# Nanobody variants against QslA

The target is the LasR-specific antiactivator QslA domain-containing protein.

Target sequence: MIKPADVPLGRADFHAQHQVQAREQAEQWLAQRAHLQSSWFSWVATQLYQLSPPEYAAMVRRELQALTE

Starting nanobody, numbered sequentially rather than by an antibody scheme: QWQLVESGGGLVQAGGSLRLSCTASGFISEDTLIGWYRQTAGNEREWVAFINYGGSPTYADSVKGRFTISRDNAKNTVYLQMNSLKPEDTAVYYCATFDRRTFELYSWGQGTPVTVSS

This is the structural model for those sequences.
Amino acid sequence: MIKPADVPLGRADFHAQHQVQAREQAEQWLAQRAHLQSSWFSWVATQLYQLSPPEYAAMVRRELQALTE
Amino acid sequence: QWQLVESGGGLVQAGGSLRLSCTASGFISEDTLIGWYRQTAGNEREWVAFINYGGSPTYADSVKGRFTISRDNAKNTVYLQMNSLKPEDTAVYYCATFDRRTFELYSWGQGTPVTVSS
């Protein structure tokens, strides 16, 4: 029984730790928006694409969505 | 729902030029940036250029002054004009979209290979 969204978890706080890091990352990128202006969205796309692993990049994306609602 | 089709890759000597095309089927919203990533053998994909709905381009530093991204809304096509090509530009080039509302990046996967010989 393998679900695409499931991750083998050794410790519950590992996921919580990545969530905090992802929130902080999204906040740091949002802080650059006034400086980067029209280039900010392209810059964010590049930053997200460069993040590893893809699961972490997805966490940062979700934090960006939450912070920009 | 829309799809992107990439074309225009090939073999070219250093200093040469190529023009890549990315044609969209269906509707492209004002929230969609369209652009290009590339992947060299064994390496992660890297951003090359994006263009927003209004036609404003953004480039990676490694290609500024050599590459030009443009769009033709009548043909639903985005172009990447690549001039002064270097062997380090050798890669598979992928067309991709980025939604500025959801921050979702979507790539159509096939790519168009570019080889620059010295």

All structures and binding changes described here come from computational prediction, not from laboratory measurement.

## 1. F to W at position 98

The binder's F98, in CDR3, rests against target F41 and A45. What happens when it becomes a larger aromatic residue?

Result: Predicted binding is weaker, and the starting sequence remains the working design. The variant cannot be placed reliably on the target. The double ring may be too bulky for this space.

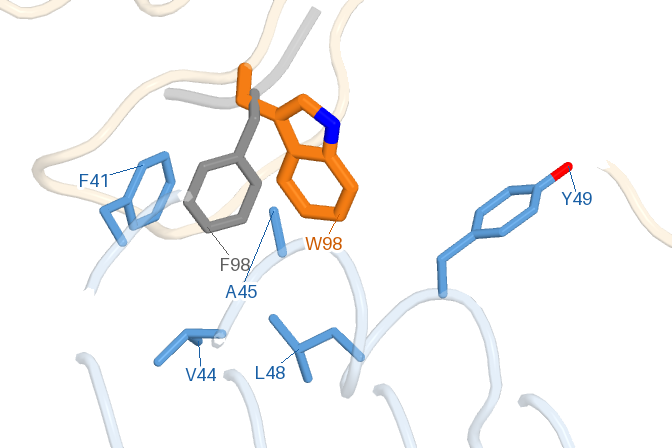
F to W at position 98 near target F41 and A45, with the old side chain gray, the new one orange and target residues blue. The close-ups each come from a single predicted structure, whose polar contacts are dashed; the text goes by what most predictions agree on, which may be fewer bonds.

## 2. F to K at position 103

In CDR3, F103 nestles among target W40, F41, V44, R61, L64, Q65 and T68, and its backbone hydrogen-bonds to R61. Can lysine take its place?

Result: The mutation is expected to reduce affinity sharply and is dropped. No dependable binding arrangement emerges. Burying a charge in this largely hydrophobic pocket is probably costly, especially beside the positive R61.

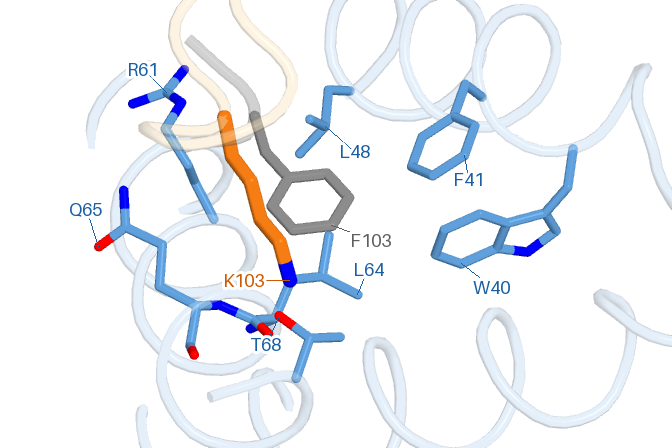
F to K at position 103, overlaid on the working design's pose, among target W40, F41, R61 and L64.

## 3. F to E at position 50

F50, in CDR2, touches target S42. How does an acidic side chain fare here?

Result: The change is predicted to be harmless but offers no gain, so F50 stays. E50 hydrogen-bonds to target S42, while the binder's T58 loses its own bond to that serine. One polar contact may simply replace another.

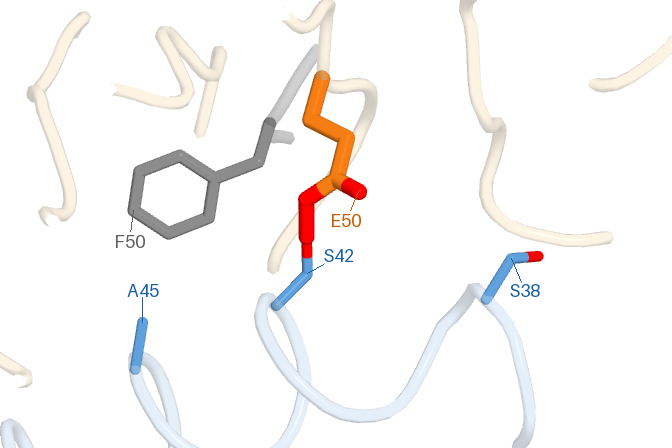
F to E at position 50, with target S38, S42 and A45.

## 4. F to G at position 98 and R to S at position 100

Both CDR3 residues lean on target F41, and F98 also reaches A45. What follows from shrinking them together?

Result: Predicted binding is much weaker, and neither mutation is kept. The modelled complex is uncertain. Losing the cover over target F41 is a plausible cause, though the two effects cannot be separated.

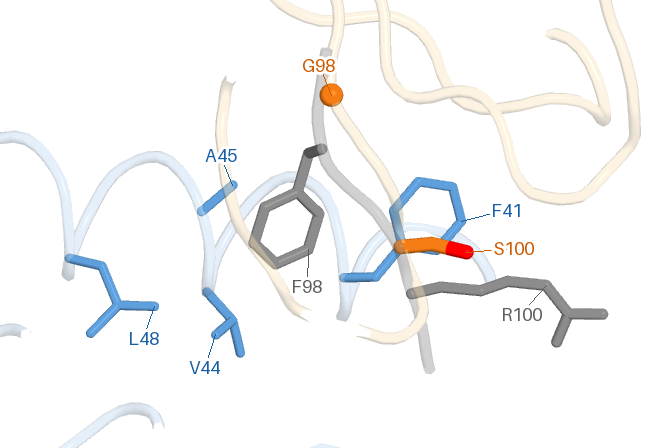
F to G at position 98 and R to S at position 100, with target F41, V44, A45 and L48.

## 5. F to V at position 103

The binder's F103 fills the pocket around target F41, V44 and L64. Does a smaller hydrophobic residue serve as well?

Result: Valine is computed to be highly unfavorable and is set aside. No trustworthy placement is found. Hydrophobicity alone appears insufficient, perhaps because a short, branched side chain cannot reach as far as the ring.

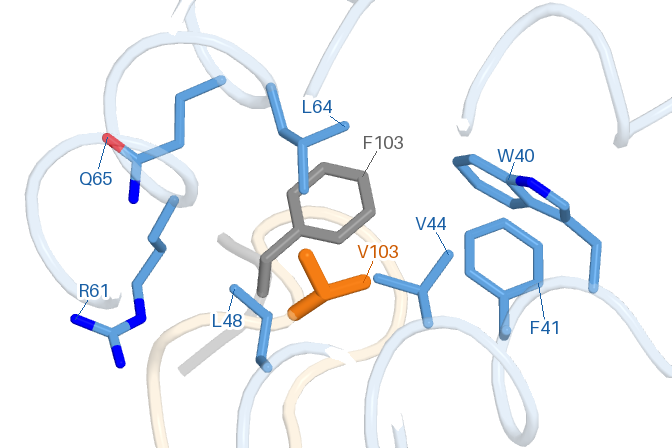
V in place of F at position 103, overlaid on the working design's pose, near target F41, V44 and L64.

## 6. R to F at position 100 and L to W at position 105

In CDR3, R100 contacts target F41 and L105 contacts target Y49. What do aromatic rings at both positions do?

Result: Predicted binding is essentially unchanged, and the working design stands. F100 still meets target F41, while W105 lies against A45 and Y49 and hydrogen-bonds to the A45 backbone. However, the binder's F50 and T58 lose interactions with target S42, and F98 leaves F41. The gains and losses may cancel.

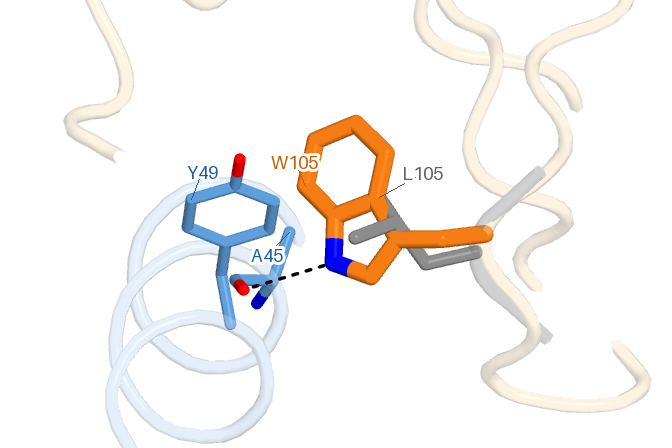
L to W at position 105, beside target A45 and Y49.

## 7. F to S at position 103

The pocket holding the binder's F103 includes polar target residues R61, Q65 and T68. Is a small polar side chain suitable?

Result: Serine is predicted to be very harmful, so F103 remains. The binder's position becomes unclear. A hydroxyl group presumably cannot make up for leaving the nonpolar part of the pocket empty.

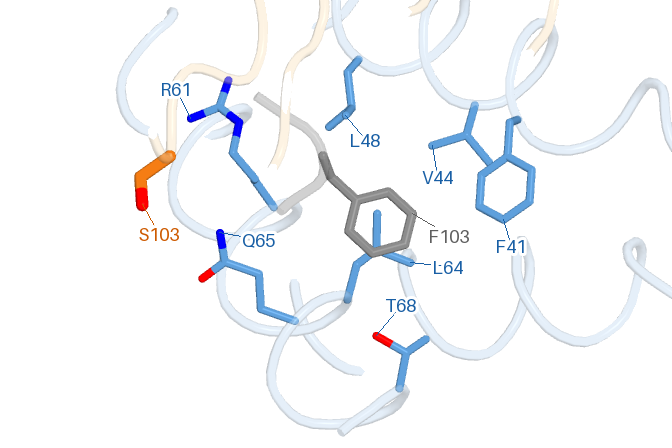
F to S at position 103, superimposed on the working design's pose, with target F41, R61, Q65 and T68.

## 8. T to S at position 102 and F to I at position 103

The backbone of CDR3 residue T102 hydrogen-bonds to target Q65, next to F103 in its pocket. What if both shrink while keeping their polar and hydrophobic characters?

Result: A large loss of affinity is expected, and the pair is discarded. The new contacts cannot be read with confidence. Given the other variants at 103, the missing ring is the likelier cause, although S102 is not tested alone.

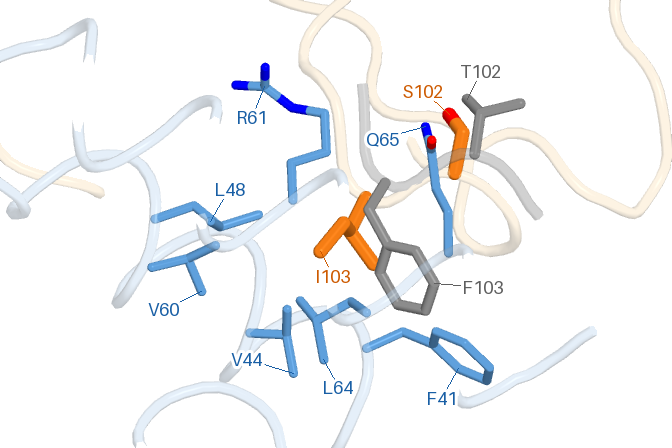
T to S at position 102 and F to I at position 103, overlaid on the working design's pose, near target F41, L64 and Q65.

## 9. T to F at position 58

T58, in CDR2, touches target S39 and hydrogen-bonds to S42. What comes of exchanging its hydroxyl-bearing side chain for a ring?

Result: Predicted binding is stronger, and F58 enters the working design. The ring spreads across target S39, S42, W43 and T46, while the binder's F50 loses touch with S42. The broader packing seems to outweigh the lost hydrogen bond.

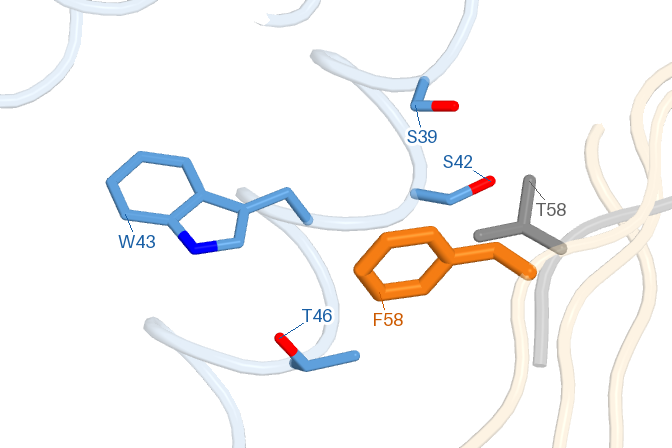
T to F at position 58, with target S39, S42, W43 and T46.

## 10. L to G at position 33 and T to Y at position 102

L33, in CDR1, now lies against target F41 and S42, and T102 bonds through its backbone to target Q65. How does removing one side chain and enlarging the other turn out?

Result: The pair is computed to be strongly unfavorable and is not adopted. The prediction settles on no clear complex. Glycine may leave a gap over F41, tyrosine may crowd the loop, or both.

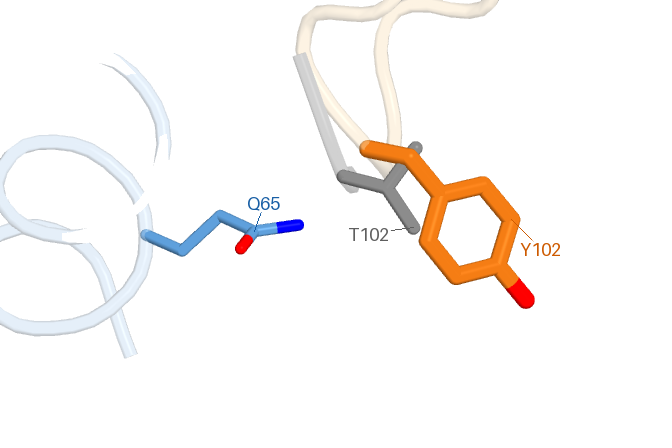
T to Y at position 102, beside target Q65.

## 11. L to S at position 33 and F to G at position 103

The binder's L33 covers target F41 and S42, while F103 meets F41 and the adjoining pocket. What is the effect of trimming both?

Result: Predicted binding is far weaker, so both original residues stay. No reliable arrangement is obtained. Emptying the pocket could account for this, leaving the contribution of S33 unknown.

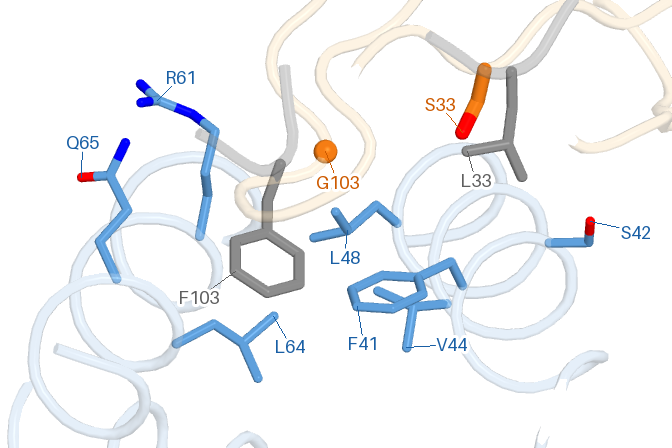
L to S at position 33 and F to G at position 103, laid over the working design's pose, with target F41, S42 and L64.

## 12. L to F at position 105 and Y to L at position 106

In CDR3, L105 touches target Y49, whereas Y106 has no consistent target contact. What happens when the aromatic and aliphatic positions trade places?

Result: The pair is expected to enhance affinity greatly, and both mutations join the working design. F105 meets target A45 and Y49, and L106 makes no lasting contact. Framework W108 now reaches target Y49, and F50 regains target S42. The binder gives up R45's hydrogen bond to Y49, F58's contact with T46 and F98's with F41. Aromatic packing around Y49 is a plausible explanation, but L106 could contribute by reshaping the loop.

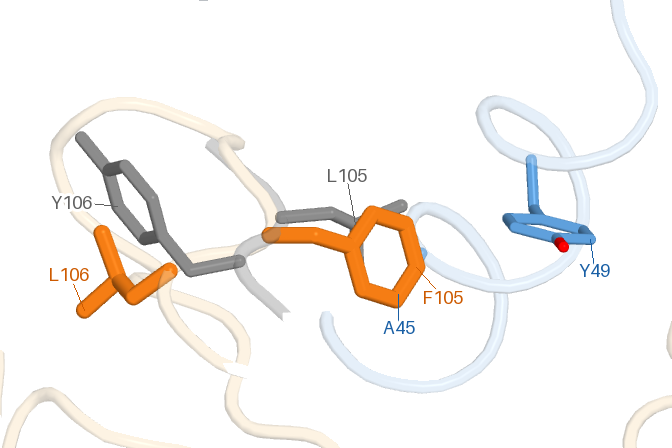
L to F at position 105 and Y to L at position 106, with target A45 and Y49.

## 13. F to Y at position 50

The binder's F50 now sits against target S42, A45 and T46. Does adding a hydroxyl matter?

Result: Tyrosine is predicted to be very harmful and is rejected. The binding geometry is left unresolved. Since glutamate is tolerated in variant 3, albeit in a different background, the trouble may be the lengthened, rigid side chain more than polarity itself.

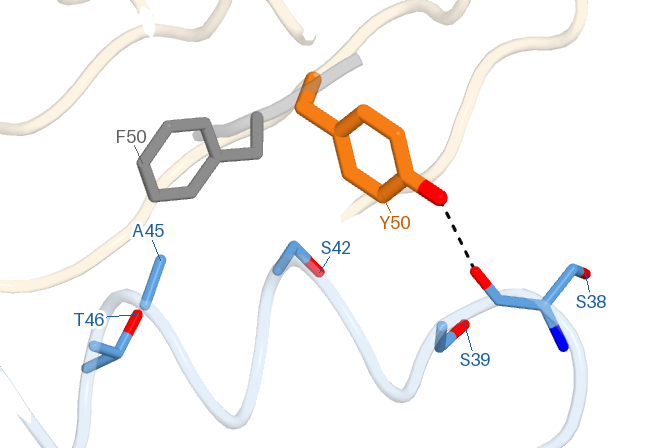
F to Y at position 50, near target S42, A45 and T46.

## 14. R to F at position 101

R101, in CDR3, only grazes target Q65. How does a hydrophobic ring perform there?

Result: Predicted binding is much weaker, and R101 is retained. F101 likewise just brushes Q65, and the binder's F103 adds a contact with target L48. These contacts do not explain the loss.

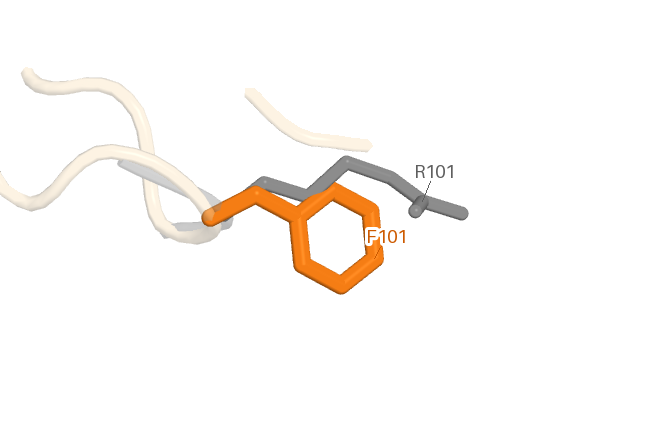
R to F at position 101, with no target residue near enough to be drawn.

## 15. T to I at position 32 and F to D at position 58

T32, in CDR1, makes no regular target contact, while F58 covers target S39, S42 and W43. What do a hydrophobic residue at the first site and an acid at the second bring?

Result: The combination is computed to be unfavorable and is not carried forward. I32 still has no steady partner. D58 hydrogen-bonds to target S39 and S42 and rests on S39, but leaves W43. The binder's Y37 trades target Y49 for a hydrogen bond to T46, W47 gains S42, and F50 loses T46. As in variant 9, a ring at 58 seems preferable to hydrogen bonds, though I32 may share responsibility.

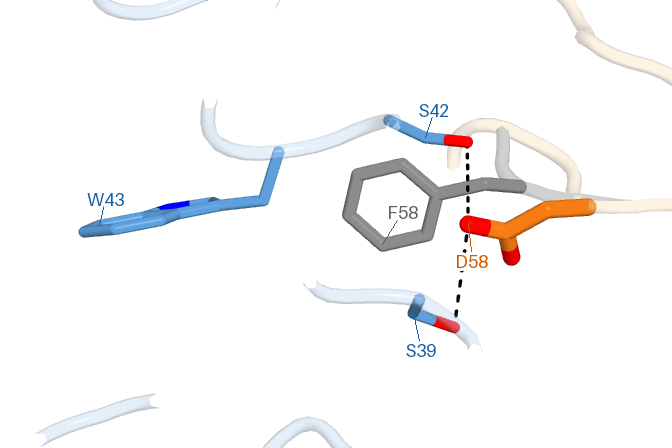
F to D at position 58, with target S39, S42 and W43.

## 16. S to G at position 56 and F to L at position 98

S56, in CDR2, skims target S38, and F98 now contacts target A45 and L48. Can glycine and leucine stand in for them?

Result: Affinity is expected to fall steeply, and the working design is unchanged. The variant has no well-defined position on the target. Leucine may fill the space less well than a flat ring, but added flexibility from G56 cannot be excluded.

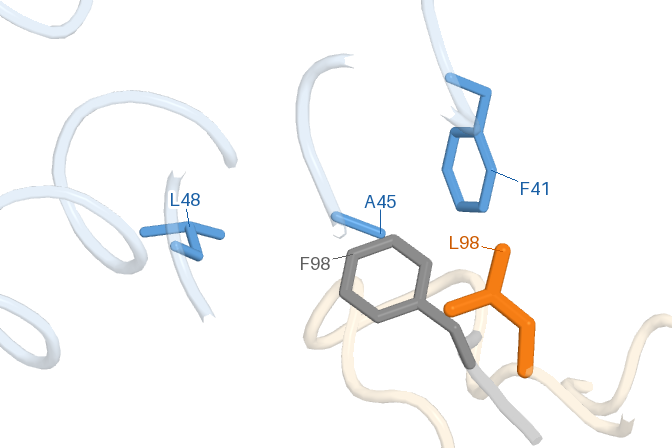
F to L at position 98, near target F41, A45 and L48.

## What this target wants from a binder

The best design is variant 12, with far stronger predicted binding than the start. It carries T to F at position 58, L to F at position 105 and Y to L at position 106.

Final sequence: QWQLVESGGGLVQAGGSLRLSCTASGFISEDTLIGWYRQTAGNEREWVAFINYGGSPFYADSVKGRFTISRDNAKNTVYLQMNSLKPEDTAVYYCATFDRRTFEFLSWGQGTPVTVSS

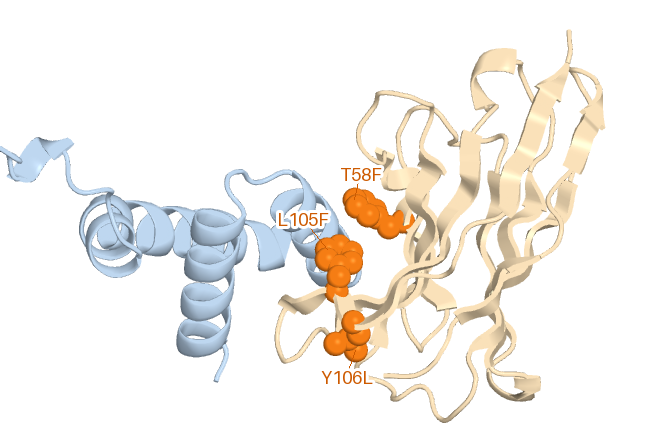
The final complex, with the target pale blue, the binder pale orange and side chains that differ from the start as orange spheres.

The predictions favor aromatic packing against the target's helices. The binder's F103 appears to anchor it among target W40, F41, V44, R61, L64 and Q65. Phenylalanine is also favored at 58, over target S39, S42 and W43; at 98, against A45 and L48; and at 105, together with L106, against A45 and Y49. Binder L33 and R100 cover target F41, F50 and W47 meet target T46, and framework Y37, R45 and W108 surround target Y49.

The predictions argue against small, branched or charged replacements at 103, tryptophan at 98, tyrosine at 50 and phenylalanine at 101. Smaller residues at 33 and 98 also look risky, although that evidence comes only from paired mutations. Overall, the models favor rings that fit closely over extra bulk or additional hydrogen bonds.